The target is a bacterial protein of the PemK family, a group known as the toxins of toxin-antitoxin systems. Its binding site combines an exposed strand edge, a hydrophobic patch beside a helix, and an acidic loop residue at the rim.

The target sequence is: MIPLTLSRGDVVLTRFPFTDLMGSSLRPAVVVSQGQVGQDIVLVAVSSVVRGSLVPTDYSIDITHPEFALTGLRVTSVLRMHKLAAVERSVVVRRLGRLGPRLQAEVDRLLCAVLGL

The starting design, a 70-residue minibinder, is: MRLIRPLFNFQLVLHRYLRRKFGRPIFVLDLAGGIDSLERLAQRYADDPEGREAVRAFREFEREVRRARS

Backbone model:
Amino acid sequence: MIPLTLSRGDVVLTRFPFTDLMGSSLRPAVVVSQGQVGQDIVLVAVSSVVRGSLVPTDYSIDITHPEFALTGLRVTSVLRMHKLAAVERSVVVRRLGRLGPRLQAEVDRLLCAVLGL
Amino acid sequence: MRLIRPLFNFQLVLHRYLRRKFGRPIFVLDLAGGIDSLERLAQRYADDPEGREAVRAFREFEREVRRARS
């Protein structure tokens, strides 16, 4: 069996540990860290359902985007750039796809924007 | 990407400490509160010798923010 290798820009399916009495659901996410400390990575969660208003640092990956097929996502989805989740890589179930160069550039720009730059 | 790498390093170092010390499997860093909220977070663990790597990582990030603003 070949081990799963993760790198920045991978679109992955993850099992978040539950934080209450319920079990976790499988959820897509984007790997945004390039390095790691031990086996840990930083993710941005992907959601197809947006509750409340979008903020300026949210990014919608539209199903019509030229690079959408590379992501492995099935529907228009939103990245929430202001919330970064550090997790052990073992929560990753499998790779769905990856960001193409245009999407990667937008993610990088918005991460900088979250920092007020 | 000058500020992103130090930020991720701070988050990952702090997460490693929290997982080892308190068993937390996930650490979500909320950036909406800006650098002041991150400083308060880093200072929470400043008195624990095992947490000092996270404080040093925050100070490295803070130095890069100051350079970007000057």

The binder's first helix lies across target V42, L84, L111 and L115 and reaches D40, while its strand pairs with the target's around L84 and A86. Every structure and binding effect described here is computed, and none is measured. Mutations are always in the binder, and the starting design is the first running best.

Can A32N, at a loop position with no steady target contact, be regarded as beneficial for engaging the target? No, it is predicted to be inconsequential. The asparagine rests against target H82, but this peripheral contact apparently adds little, and the mutation is not kept.

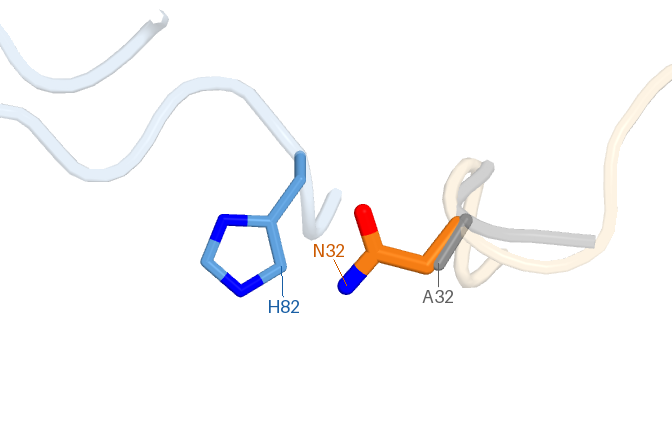
A32N beside target H82, with the old side chain in gray, the new one in orange and target residues in blue. Here and below, any dashes link polar atoms that lie close in one sampled model; the text goes by what most predictions agree on, which may be fewer bonds.

Binder F8 sits against target V32, S33, V42 and L84, and binder L29 forms a backbone hydrogen bond with L84. Were the binder to carry F8D+L29I, how would it fare against the running best? Likely far worse, with no reliable bound arrangement emerging. Putting a charge where an aromatic ring meets hydrophobic residues is the probable cause, although L29I may share the blame.

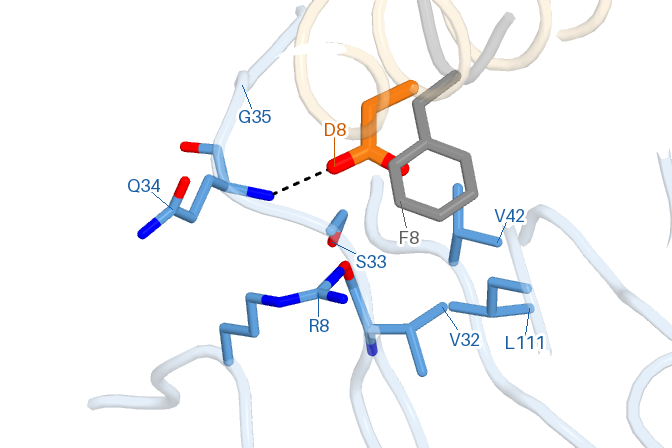
F8D among target V32, S33, V42 and L111.

Binder Q11, in the first helix, touches target V42, L84 and A86 and hydrogen-bonds to the L84 backbone. Does Q11K weaken binding? Yes, the predicted loss is large, and the binder has no dependable placement. This nonpolar spot probably cannot accommodate a long, charged side chain.

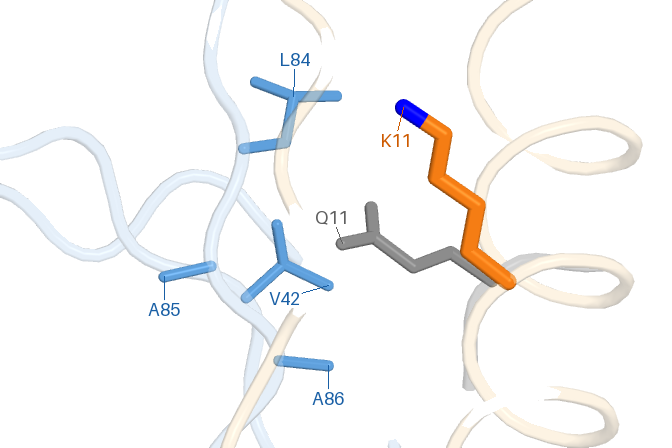
Q11K, overlaid on the earlier design's pose, with target V42, L84 and A86.

If you tried M1N+L7W, where binder M1 touches target D108 and L7 touches L115, what would you anticipate? A steep predicted decline, leaving no trustworthy model of the complex. Tryptophan may be too bulky to fit between the binder's helix and the target, but its effect cannot be separated from that of M1N.

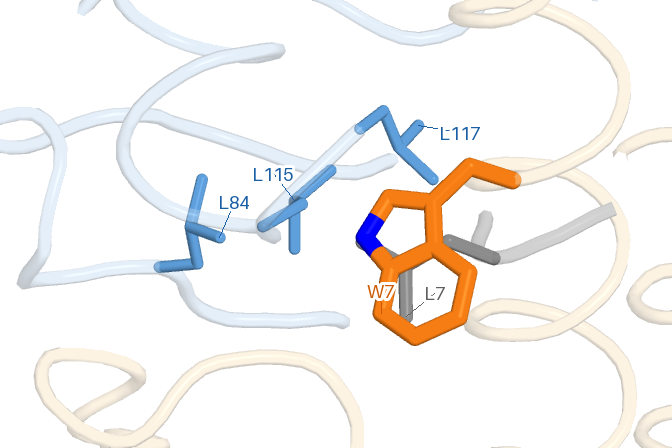
L7W near target L84, L115 and L117.

Binder R19 forms a salt bridge with target D40, and loop residue I26 lies against target F16, P17 and V87. Would R19Y+I26L be beneficial? No, the pair is predicted to be detrimental, and the binding geometry becomes uncertain. Tyrosine cannot supply the charge for the salt bridge, and leucine branches differently from isoleucine, so either could matter.

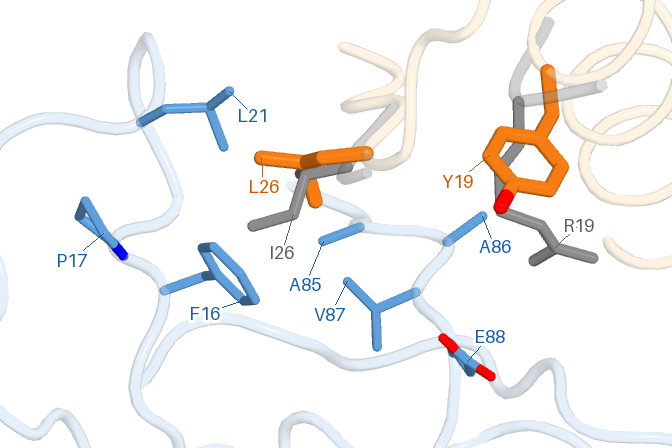
R19Y and I26L with target F16, P17, V87 and E88.

How would a variant with L7P, replacing the leucine that meets target L115, compare with the running best? Likely far worse, with no convincing way of docking. Proline lacks a backbone amide hydrogen and probably distorts the first helix, besides giving up the leucine's hydrophobic reach.

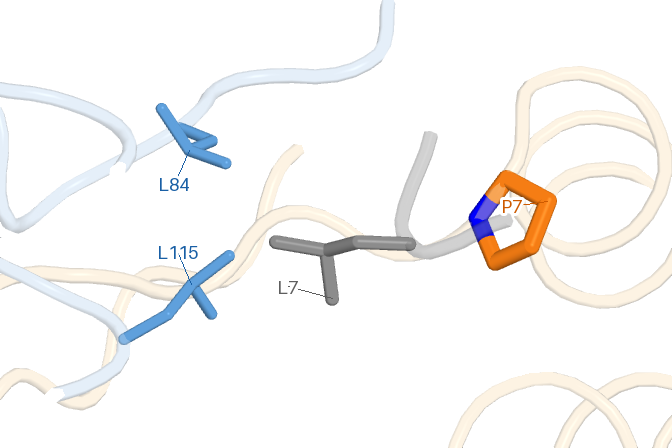
L7P, overlaid on the earlier design's pose, with target L84 and L115.

Binder L3, near the start of that helix, leans on target L117. Does L3A weaken binding? No, it is predicted to strengthen it. A3 only grazes L115 and L117, but binder M1 now meets target C112, D30 forms a salt bridge with target K83, and A68 reaches L117. The smaller side chain may let the rest of the binder settle more closely. This variant becomes the running best.

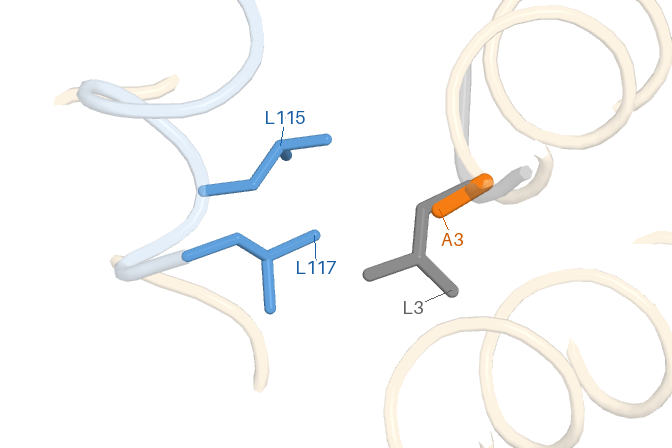
L3A beside target L115 and L117.

Helix residue H15 of the binder hydrogen-bonds to target D40 and lies against A86 and V87. What would you expect from H15D? A large drop in predicted binding. The aspartate still touches A86 but loses the hydrogen bond and the V87 contact. It also sits close to D40, and the two negative charges probably repel.

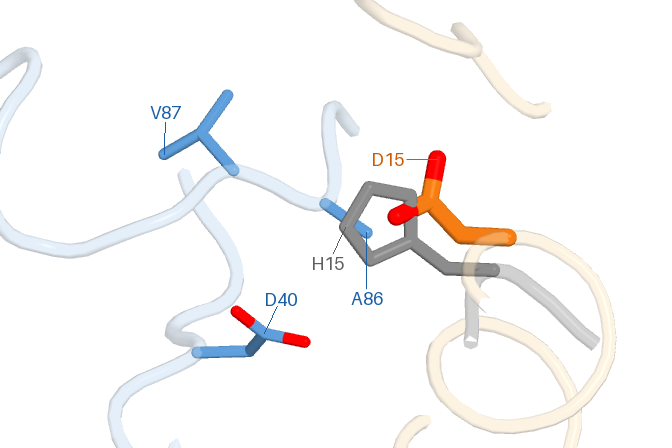
H15D with target D40, A86 and V87.

Binder A3 skims target L115 and L117, while R69, in the third helix, hydrogen-bonds to the L115 backbone and touches L117. Is A3L+R69K beneficial? No, it is computed to be detrimental. Both new side chains touch L117, but the hydrogen bond is gone. Undoing the favorable L3A could explain the decline, and losing the arginine may add to it.

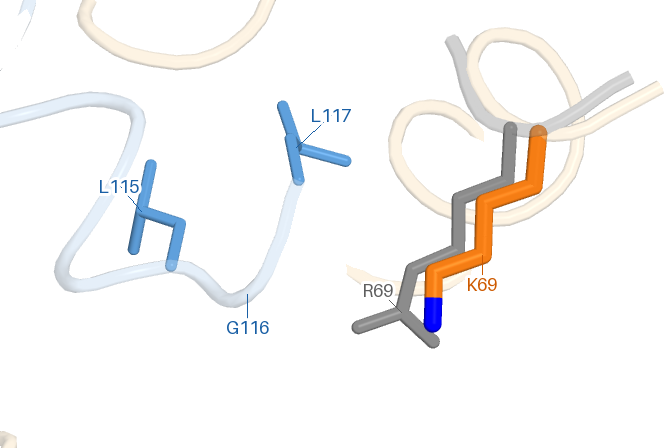
R69K near target L115, G116 and L117.

Binder Q11 still hydrogen-bonds to the backbone of target L84 and contacts L84 and A86. Were it changed by Q11A, how would the binder fare? Likely better, and the variant becomes the running best. Alanine just brushes V42 and A86, binder I26 gains target V91, and binder F8 loses L84. Taken with Q11K, this suggests a tight, nonpolar spot where the glutamine's hydrogen bond does not repay the cost of burying it.

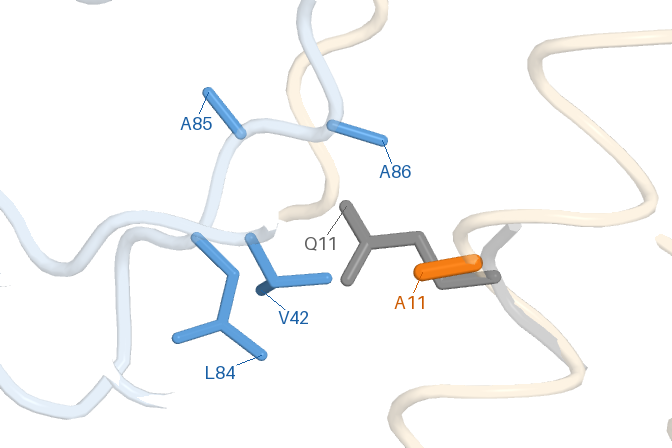
Q11A with target V42, L84 and A86.

Binder I4 rests on target L111 and C112, and H15 bonds to D40 while touching A86 and V87. Does I4L+H15F weaken binding? No, modelled binding strengthens, giving a new running best. L4 keeps the same partners, and F15 spreads over D40, A86, V87 and E88, though binder I26 loses target V91 and D30 loses K83. The broad nonpolar ring may be worth more than the hydrogen bond, but neither mutation is tested alone.

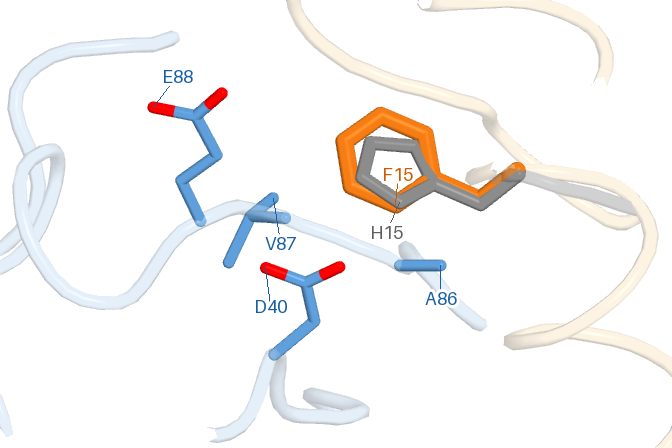
H15F against target D40, A86, V87 and E88.

Binder L4 contacts target L111 and C112, while loop residue L31 makes a backbone hydrogen bond with H82 and nestles against H82, L84 and V114. What outcome would you anticipate for L4E+L31K? A severe predicted decline, with no well-defined complex. Both mutations put charges against largely hydrophobic surface, which is probably costly, though their shares are unknown.

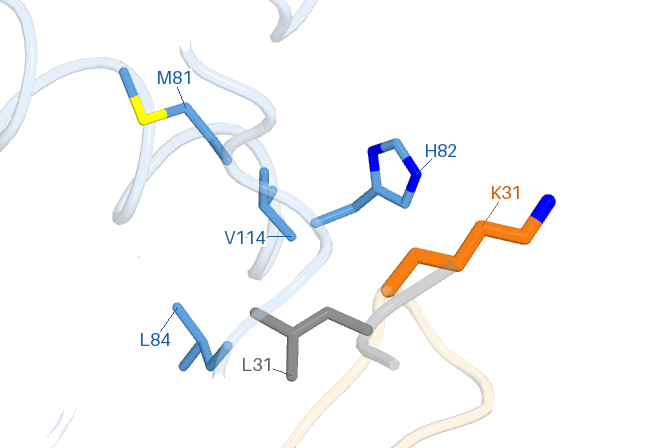
L31K, overlaid on the earlier design's pose, with target M81, H82, L84 and V114.

Can L4H+A32P be regarded as beneficial, given that binder L4 meets target L111 and C112 and A32 hardly reaches H82? No, it is predicted to be highly detrimental. H4 retains only L111, and P32 makes no lasting contact. These small changes do not explain so large a loss. Histidine may fit poorly, or proline may strain the loop beside binder L31.

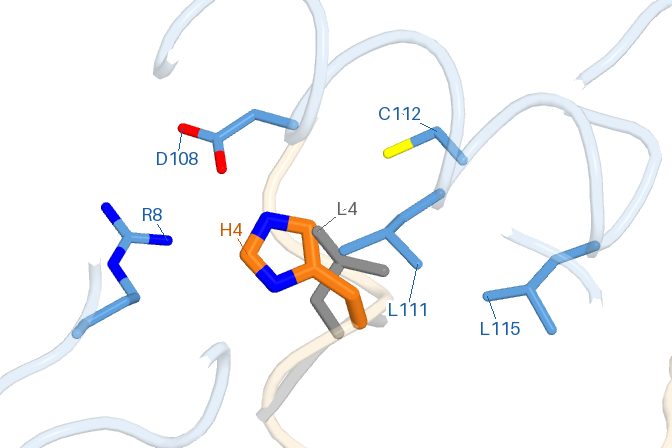
L4H near target D108, L111, C112 and L115.

Binder I26 sits against target F16, A85 and V87. How would I26V fare relative to the running best? Likely on par, and it is not adopted. Valine gives up A85 but holds F16 and V87, so a slightly smaller branched hydrophobic residue seems sufficient.

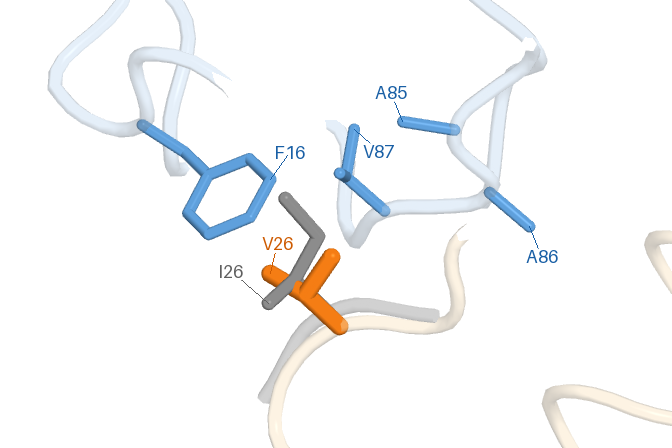
I26V with target F16, A85 and V87.

Binder L4 lies on target L111 and C112, and strand residue V28 lightly touches target F18, T19, L84 and A85. Does L4K+V28N weaken binding? No, predicted binding looks unaffected, and the running best stands. K4 keeps L111, N28 grazes L84 and A85, and binder I26 picks up target P17. Lysine may lay its carbon chain on L111 with its charge in solvent, so position 4 need not be strictly hydrophobic.

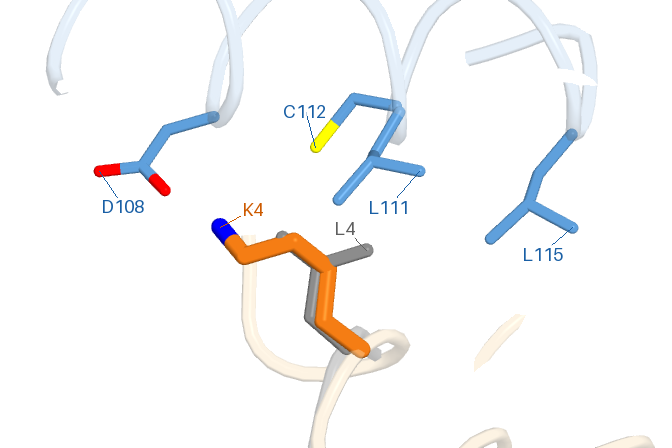
L4K near target D108, L111, C112 and L115.

With binder L4 on target L111 and C112, and F15 covering D40, A86, V87 and E88, what would you expect from L4I+F15M? Essentially no predicted change, so neither is kept. I4 touches L111 and L115, and M15 holds all of the ring's partners except E88. Binder P25 now forms a backbone hydrogen bond with E88, and R16 reaches D40. Both positions appear to accept more than one hydrophobic shape.

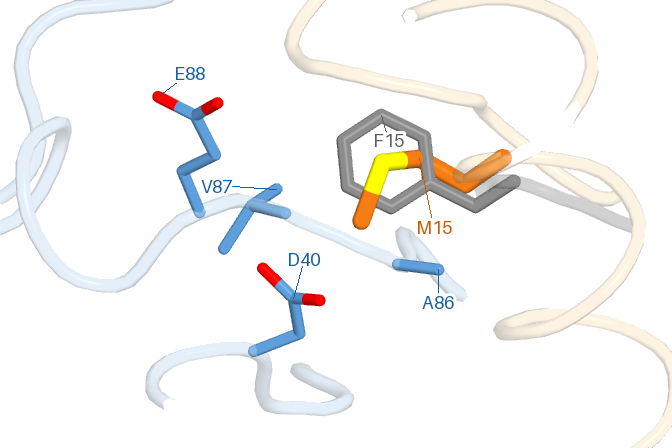
F15M with target D40, A86, V87 and E88.

Binder F27 pairs through its backbone with target A86, and A32 has only a glancing contact with H82. Would F27V+A32N be beneficial? Yes, the prediction improves, and this becomes the running best. V27 keeps the backbone bond, and N32 rests on H82. Valine favors strands and may steady the pairing. The earlier neutral result for A32N points toward F27V as the cause, but that test used a different background.

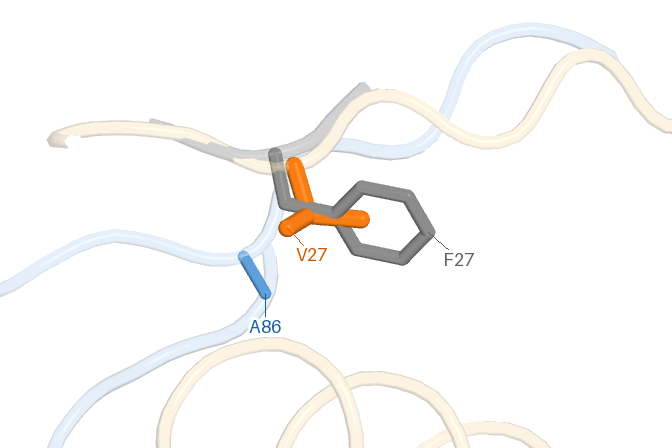
F27V beside target A86.

Binder A11 is in light contact with target V42 and A86, and I26 lies on F16, A85 and V87. Were the binder to carry A11K+I26R, how would it fare? Likely far worse, with no credible bound position. Lysine at 11 was damaging on its own before and may be enough here, while arginine at 26 also brings charge to a hydrophobic patch.

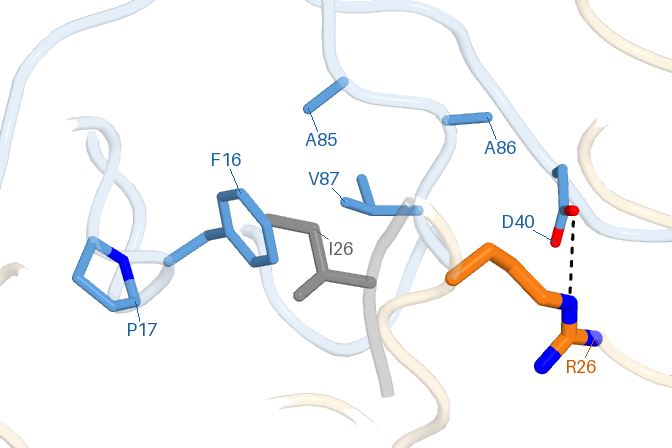
I26R near target F16, P17, A85 and V87.

Binder V27 holds the backbone hydrogen bond to target A86. Does V27E weaken binding? Yes, in the prediction it does, and the mutation is dropped. E27 loses that bond and only skims L84 and A85. Binder V28 now meets target F16 and F18, and I26 loses A85. Glutamate suits strands less well than valine or phenylalanine, which may let the pairing slip.

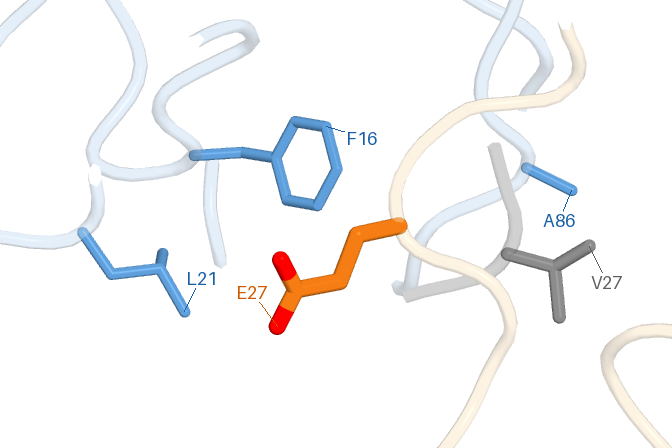
V27E with target F16, L21 and A86.

The best design overall carries L3A+I4L+Q11A+H15F+F27V+A32N. It is predicted to bind far better than the starting design, and its interface is modelled with confidence.

Its sequence is: MRALRPLFNFALVLFRYLRRKFGRPIVVLDLNGGIDSLERLAQRYADDPEGREAVRAFREFEREVRRARS

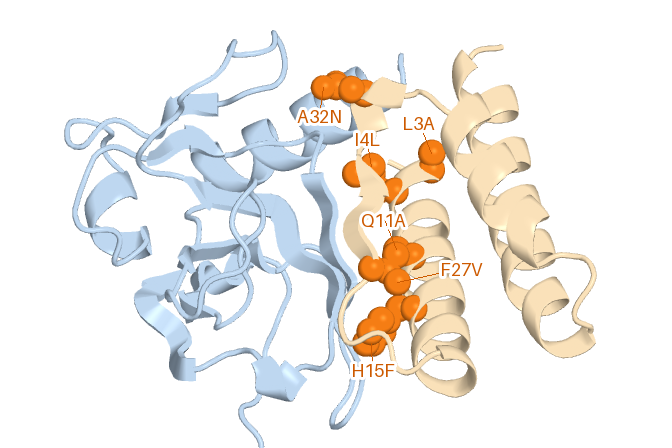
The final complex, with the target in pale blue, the binder in pale orange and the side chains that differ from the start as orange spheres.

The predictions favor a binder that pairs a strand with the target's edge and lays a hydrophobic helix alongside. The backbones of binder 27, 29 and 31 bond to target A86, L84 and H82, and a strand-forming residue such as valine suits 27. Binder L7, F8, L12 and L31 cover the patch around target V42, L84, V114 and L115, while isoleucine or valine at 26 meets F16 and V87. Position 15 does well with phenylalanine or methionine over A86 and V87, and positions 3 and 11 do better with alanine than with the larger residues tried. Position 4 accepts leucine, isoleucine or even lysine. At the rim, the best model has binder R16 and R19 pairing with target D40, R19 also with E88, and R69 bonding to the L115 backbone.

The predictions argue most directly against proline at 7, lysine at 11, aspartate at 15 and glutamate at 27. With less certainty, since these mutations come only in pairs, they also discourage charges at 8, 26 and 31, tryptophan at 7, glutamate or histidine at 4, proline at 32, and removing the arginines at 19 and 69.